# Substitutions in a minibinder against a regulator of ribonuclease activity B domain-containing protein

The target was a regulator of ribonuclease activity B domain-containing protein from Armatimonadota.

Target sequence: MRVDDWAALQYMLDSGVSPDVVCPFEHFLYFDDARLAGFAALALQDAGYQTEVEPATGGGWLLVVYAYHCPRASELERRIEFLERTAESFGGEYDGWGVPVKR

Starting minibinder, 76 residues: MIRLFLSKRKDELKERVRKVLEEYDPEWFRENEDELKKMDFEELKEFLKELKEKKPLILYIEEYEDRAMIFIELER

Structure prediction before any mutation:
């Protein structure tokens, strides 16, 4: 994992989020072309992910990928690496992630 | 509720924060929507610091080489 991925994960844990509670991680992938976003979304659905595609604010297309797991480095790293490769193979870019959580 | 975002894209981060504020207080959001739309990311950061004084809000923003993290906690 990159330093900023590690820092963000550590910040949420330091804020009191339990490492034993499954969280709904959201990953942000961006494509210039709606068709490419759609093909990537179908591939990720075949791999077992829930996905949503929508226009991005500044132009282009946002693919949101949902991953449910505990907020642990090994779990997050595995998804990030896979999604980075997937984005690249469909001509897009892996941006980052978010998570709505409760303490 | 807690929302955490890590992203390269400041315009997308701004939009995600706007959605969080709308979800938290829709009536307040409607009253402030036009002002929020005019802000860039730096103006949004200053706005959020001022908002923290008016609402039970925890806000942390950290910028890295190419991405920024935003952590928002809203109490009801």
């Amino acid at each position: 994992m990159r330093v900023d991925d590690w820092a963000a994960l550590q910040y949420m844990l330091d804020s009191g989020v339990s490492p034993d509670v499954v969280c709904p991680f959201e990953h942000f992938l961006y494509f210039d072309d709606a068709r490419l976003a759609g093909f990537a979304a179908l591939a990720l659905q075949d791999a077992g992910y829930q996905t949503e595609v929508e226009p991005a604010t500044g132009g282009g297309w946002l693919l949101v990928v949902y991953a449910y797991h505990c907020p642990r480095a090994s779990e997050l790293e595995r998804r990030i690496e896979f999604l980075e490769r997937t984005a690249e193979s469909f001509g897009g870019e892996y941006d980052g992630w978010g998570v709505p959580v409760k303490r | 509720m807690i929302r955490l975002f890590l992203s390269k894209r400041k315009d997308e981060l701004k939009e995600r924060v706007r959605k969080v504020l709308e979800e938290y207080d829709p009536e307040w959001f409607r009253e402030n929507e036009d002002e929020l739309k005019k802000m860039d990311f730096e103006e949004l950061k200053e706005f959020l610091k001022e908002l923290k004084e008016k609402k039970p809000l925890i806000l942390y923003i950290e910028e890295y080489e190419d991405r920024a993290m935003i952590f928002i906690e809203l109490e009801r």

All structures and binding effects described here were computed, and none was measured.

## Candidate 1: R3Q+S7E+E12Q+M69K

In the starting design, the first template, Arg3 lay against target Pro100, Ser7 hydrogen-bonded to target Asp95, Glu12 to target Tyr30 and Thr57, and Met69 touched target Ala8 and Tyr11. Introducing R3Q+S7E+E12Q+M69K sharply decreased predicted affinity. The binder could not be placed reliably. An acid beside target Asp95 or a charge replacing nonpolar Met69 may have contributed, but neither was isolated.

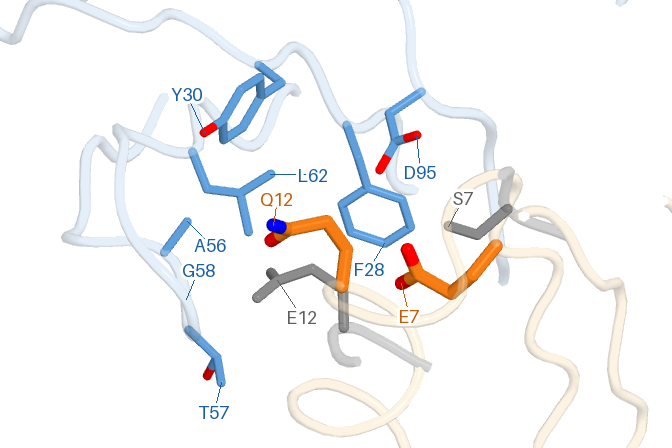
E12Q and S7E, with old side chains gray, new ones orange, and target residues including Tyr30, Thr57 and Asp95 blue. Here and below, any dashes link polar atoms that lie close in one sampled model; the text counts only contacts that most of the models share.

## Candidate 2: L6M+E15Y+Y60M+R67I

Binder Leu6 touched target Asp4, Asp5 and Trp97, and binder Arg67 formed salt bridges with both aspartates. Glu15 grazed target Thr57, and Tyr60 rested on target Tyr11. As a result of the four substitutions, computed affinity decreased. Met6, Tyr15 and Met60 made broadly similar contacts, while Ile67 merely touched target Asp4. Losing the salt bridges was a plausible, unproven cause.

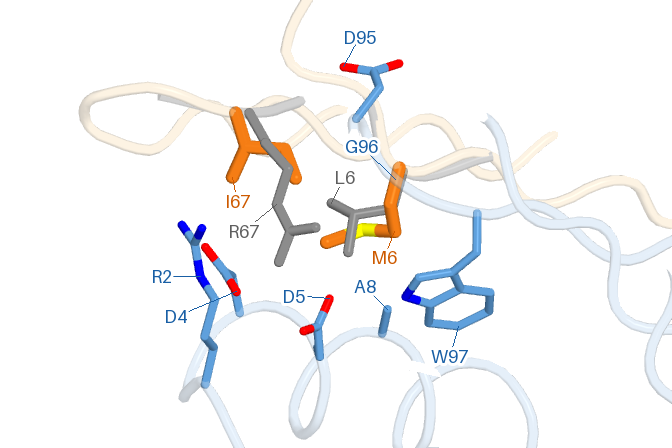
L6M and R67I near target Asp4, Asp5 and Trp97.

## Candidate 3: E73D

Binder Glu73, on the third strand, formed a salt bridge with target Arg103. The predicted effect of E73D was neutral for binding, and the template was kept. Asp73 preserved the bridge, suggesting that the shorter acid had enough reach.

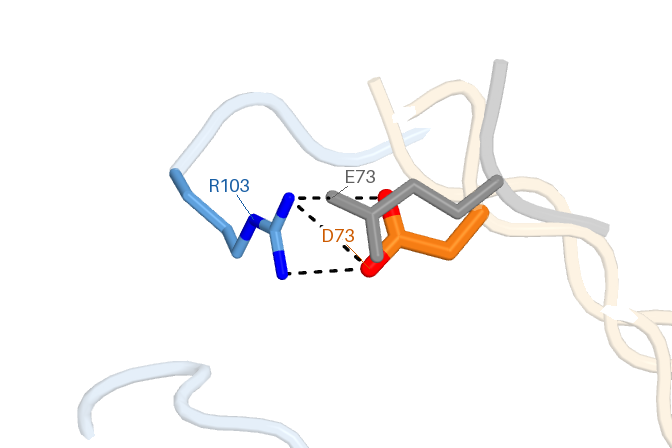
E73D beside target Arg103.

## Candidate 4: R16L

Arg16, in the binder's first helix, lay against target Phe28 and hydrogen-bonded to target Tyr30. Following R16L, the modelled complex was less stable. Leu16 made no lasting contact, and binder Glu12 also lost its bond to target Tyr30. Leucine probably lacked the necessary reach and polar tip.

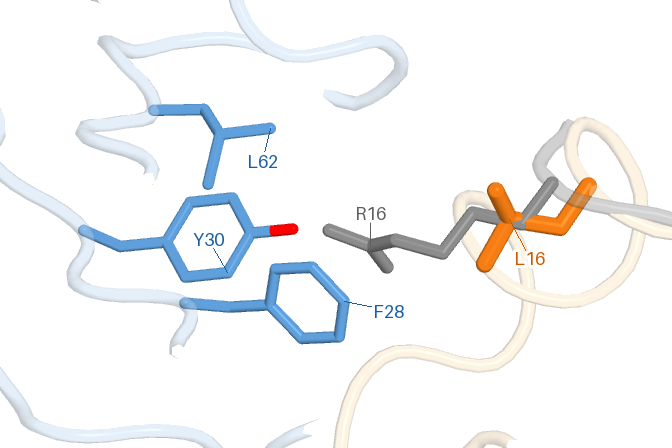
R16L near target Phe28, Tyr30 and Leu62.

## Candidate 5: D66N

Binder Asp66 sat in a loop near another negative charge, target Asp4. The binder bearing D66N was predicted to engage the target about as tightly as the template, which stayed in place. Asn66 removed the like-charge pairing but found no steady partner. Any repulsion there was presumably minor.

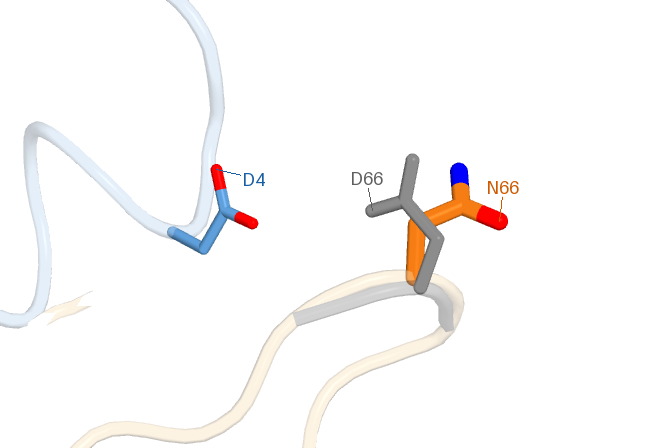
D66N beside target Asp4.

## Candidate 6: L6N

Leu6, on the binder's first strand, nestled against target Asp4, Asp5 and Trp97 and shared a backbone hydrogen bond with the tryptophan. Introducing L6N decreased predicted affinity. Asn6 kept both interactions with target Trp97 and hydrogen-bonded to target Asp5, but stopped packing against the aspartates. The new bond apparently did not repay the loss of leucine's nonpolar surface.

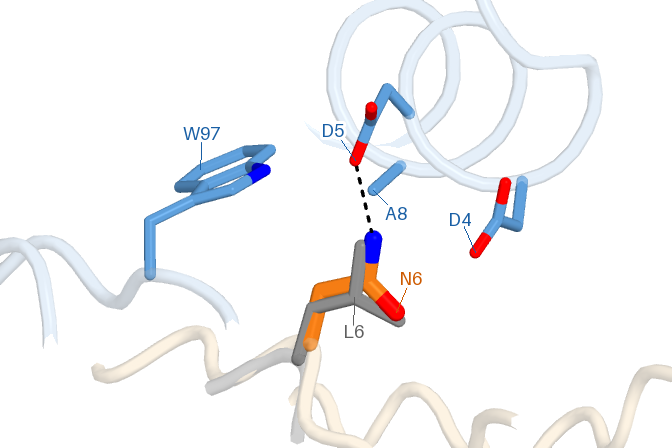
L6N among target Asp4, Asp5, Ala8 and Trp97.

## Candidate 7: L6R

The same leucine, between target Trp97 and the two aspartates, became arginine. As a result, computed affinity fell steeply. Arg6 formed a salt bridge with target Asp4 and kept the backbone bond, but no longer packed against target Trp97. Covering that tryptophan probably mattered more than pairing charges, consistent with asparagine's smaller penalty.

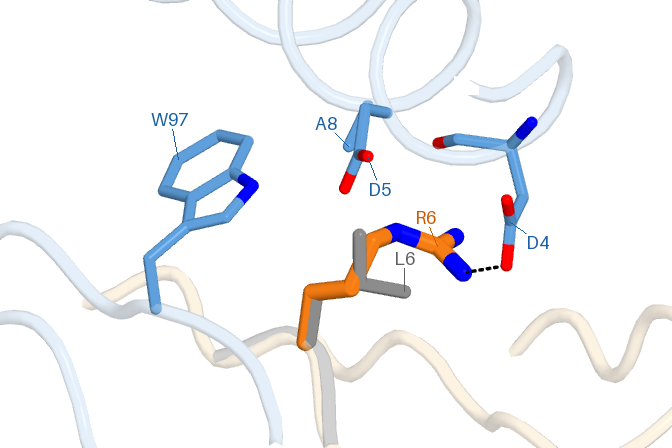
L6R among target Asp4, Asp5, Ala8 and Trp97.

## Candidate 8: Y60M

Tyr60, on the binder's second strand, rested on Tyr11 in a target helix. The predicted effect of Y60M alone was favorable for binding, and this candidate became the template. Met60 touched the same tyrosine, and binder Met1 gained contact with target Lys102. Flexible methionine may have fitted the ring better, although the contacts did not establish why. In candidate 2, the accompanying substitutions had evidently masked this benefit.

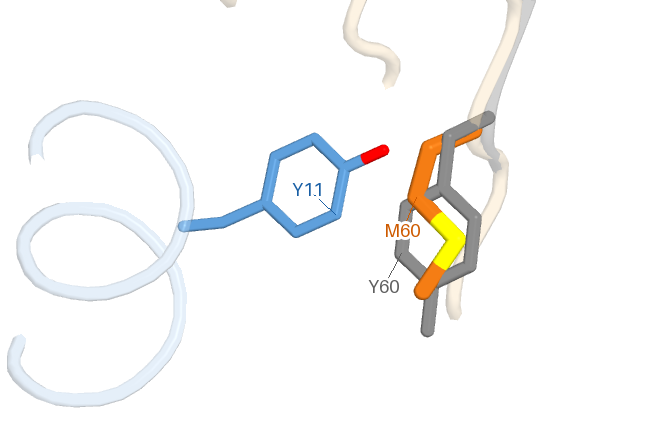
Y60M beside target Tyr11.

## Candidate 9: R3H+L4V+M60Y+M69P

In the new template, Arg3 touched target Pro100, Leu4 target Ala8 and Trp97, Met60 target Tyr11, and Met69 target Ala8 and Tyr11. Following the four substitutions, the modelled complex was less stable. Val4 met target Met12, Trp97 and Val99, but His3 and Pro69 scarcely reached the target. Proline lacks a backbone NH and may have disturbed the third strand, while M60Y reversed the earlier gain.

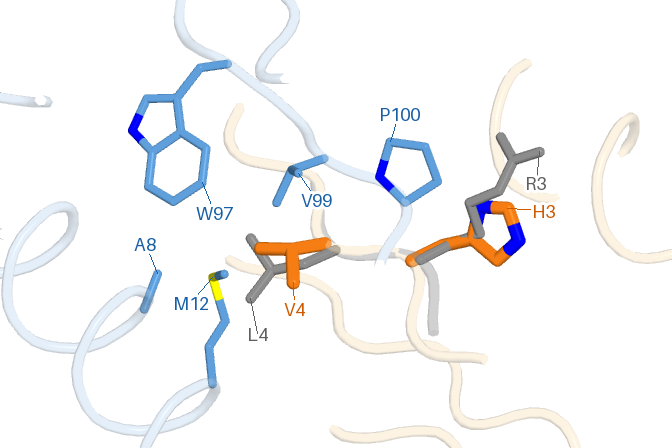
L4V and R3H near target Met12, Trp97, Val99 and Pro100.

## Candidate 10: M1Y+L6Y+E12K+F71L

Binder Met1 touched target Lys102, Leu6 covered target Trp97, Glu12 bonded to target Tyr30 and Thr57, and Phe71 lay on target Tyr11 and Ser15. The binder bearing all four substitutions was predicted to engage the target far less tightly than the template. No trustworthy bound arrangement emerged, so crowding by the bulky Tyr6 remained only a guess.

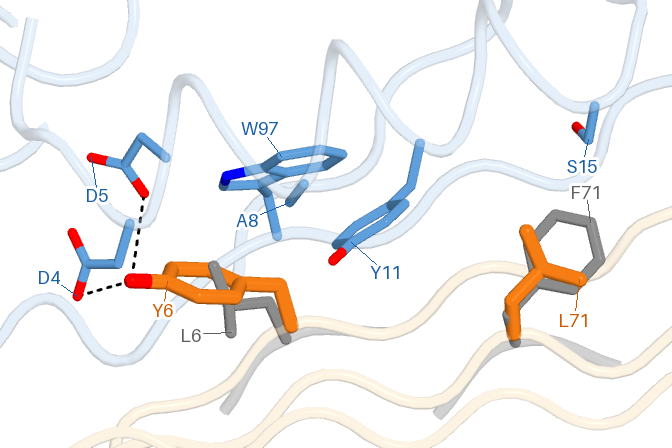
L6Y and F71L near target Tyr11, Ser15 and Trp97.

## Candidate 11: L4I+S7K+F71Y+E73R

Binder Leu4 contacted target Ala8 and Trp97, and Phe71 target Tyr11 and Ser15. Ser7 bonded to target Asp95, and Glu73 paired with target Arg103. Introducing these four substitutions decreased predicted affinity. Lys7 gained a salt bridge with target Asp95, and Tyr71 a hydrogen bond to target Ser15. However, Ile4 left target Trp97, Tyr71 left target Tyr11, and Arg73 faced the like charge of target Arg103. Together these costs probably outweighed the new bonds.

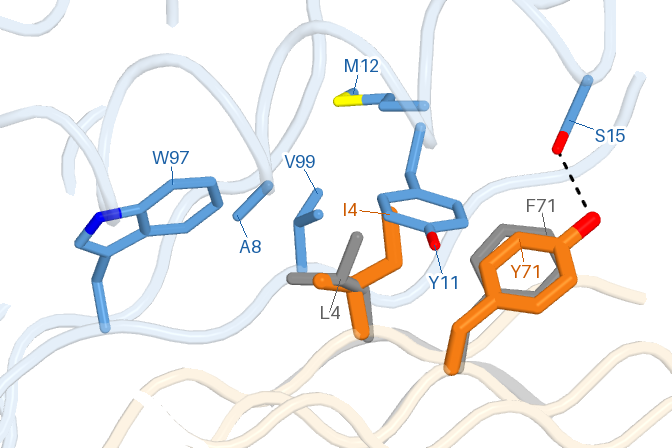
L4I and F71Y near target Tyr11, Met12, Ser15 and Trp97.

## Candidate 12: L4V

Binder Leu4 touched target Ala8 and Trp97, with its backbone bonded to target Val99. As a result of L4V alone, computed affinity decreased. Val4 kept the backbone bond and contacted target Met12, Trp97 and Val99, but not Ala8. The shorter side chain may have filled this space less well.

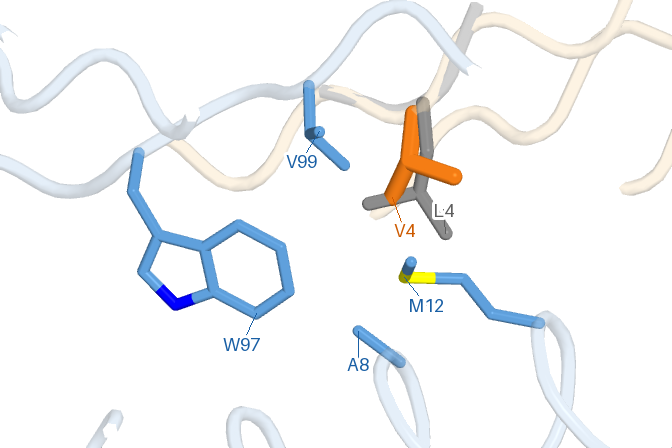
L4V among target Ala8, Met12, Trp97 and Val99.

## Candidate 13: E15Q+I58E+M60I+Y64H

Binder Glu15 and Ile58 only brushed target Thr57 and Arg103, respectively. Met60 lay on target Tyr11, and Tyr64 on target Asp4 and Ala7. The combined predicted effect was neutral, and the template was retained. Gln15 hydrogen-bonded to target Thr57, Glu58 had no stable partner, Ile60 stayed on target Tyr11, and His64 touched target Val3 and Asp4. Gains and losses may have cancelled.

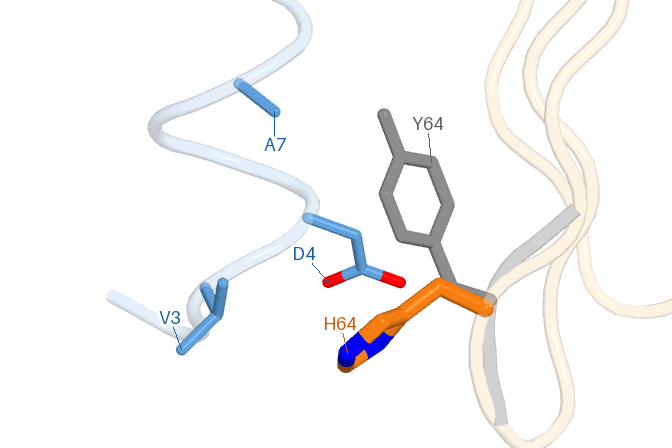
Y64H near target Val3, Asp4 and Ala7.

## Candidate 14: K19R

Lys19, in the binder's first helix, hardly reached target Glu54. Following K19R, the modelled complex was about equally stable, so the template stood. Arg19 formed a salt bridge with that glutamate, perhaps gaining little because both charges gave up favorable contact with water.

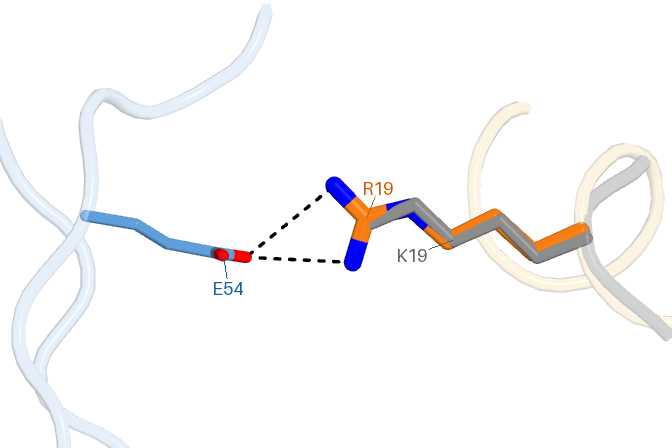
K19R beside target Glu54.

## Candidate 15: R9Y

Binder loop residue Arg9 leaned on target Tyr30 and formed a salt bridge with target Glu93. The binder bearing R9Y was predicted to engage the target less tightly than the template. Tyr9 touched target Tyr30, Glu93 and Asp95 and hydrogen-bonded to the glutamate. This acidic patch seemingly preferred a positive charge to extra packing.

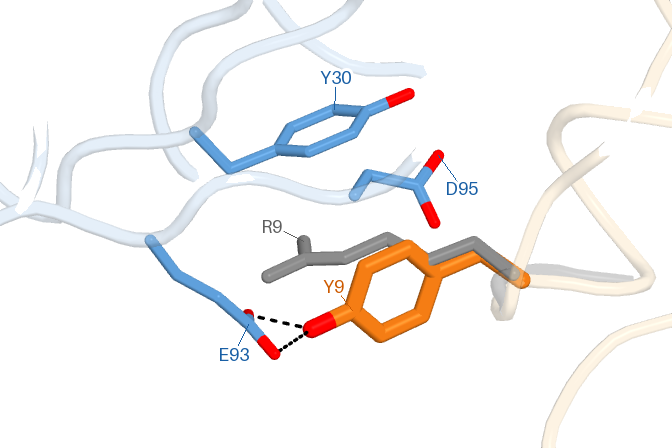
R9Y near target Tyr30, Glu93 and Asp95.

## Candidate 16: I2L+L4V+E12I+K19R

Binder Ile2 lay on target Val101, Leu4 touched target Ala8 and Trp97, Glu12 hydrogen-bonded to target Tyr30 and Thr57, and Lys19 grazed target Glu54. Introducing the four substitutions increased predicted affinity, and all were carried into the template.

Leu2 kept only its backbone bond to target Val101, while Val4 and Arg19 repeated their earlier contacts. Ile12 exchanged glutamate's hydrogen bonds for nonpolar packing against target Phe28 and Leu62. Since L4V alone had been unfavorable and K19R neutral, covering this hydrophobic patch was an attractive explanation. Neither E12I nor I2L was tested alone, however, and the substitutions may have acted jointly.

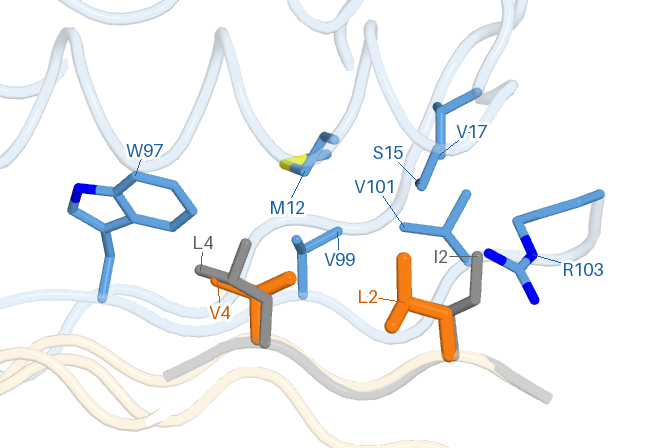
L4V and I2L near target Met12, Trp97, Val99 and Val101.

## Candidate 17: R16T

In this template, Arg16 still lay against target Phe28 and now formed a salt bridge with target Glu54. As a result of R16T, computed affinity dropped greatly. Thr16 held no persistent contact, and binder Arg19 also lost its bridge to target Glu54. As with leucine, a shorter, uncharged residue apparently could not span the gap and unsettled a neighbor.

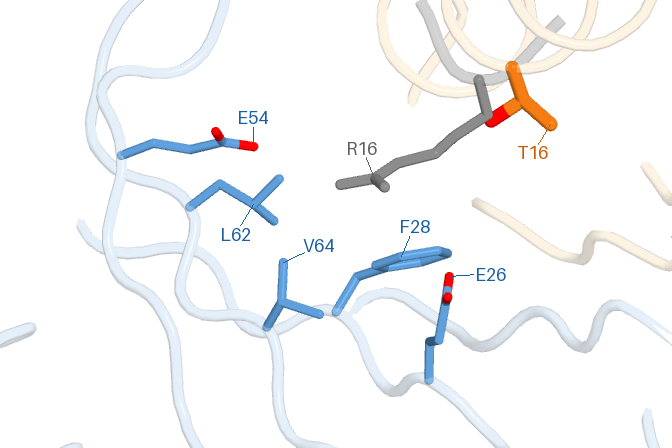
R16T near target Glu26, Phe28 and Glu54.

## Final design: I2L+L4V+E12I+K19R+Y60M

Candidate 16 was the best overall, with a confidently modelled interface and better predicted binding than the start.

Final sequence: MLRVFLSKRKDILKERVRRVLEEYDPEWFRENEDELKKMDFEELKEFLKELKEKKPLILMIEEYEDRAMIFIELER

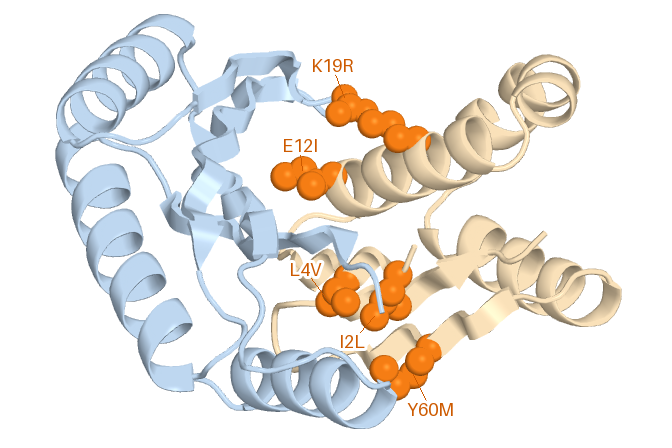
The final complex, with the target pale blue, the binder pale orange and side chains that differ from the start as orange spheres.

## What the predictions favored

The predictions favored a first binder strand paired through its backbone with target Trp97, Val99 and Val101, with leucine at position 6 covering the tryptophan. Valine at binder position 4 was unfavorable alone and advanced only in combination. Nonpolar side chains suited binder positions 60, 69 and 71 around target Tyr11, with methionine preferred to tyrosine at 60. Isoleucine at binder position 12 probably suited target Phe28 and Leu62.

Long, positive side chains were favored at binder Arg16, across target Phe28 and Glu54, and at binder Arg9, near target Tyr30 and Glu93. The best design also paired its Lys8 with target Glu93, Arg67 with target Asp4 and Asp5, and Glu73 with target Arg103.

The predictions argued against polar or charged residues at binder position 6, shorter uncharged ones at 16 and tyrosine at 9, and less certainly against proline at 69 or a positive charge at 73. An added salt bridge or hydrogen bond did not by itself improve predicted binding, least of all when it displaced nonpolar packing.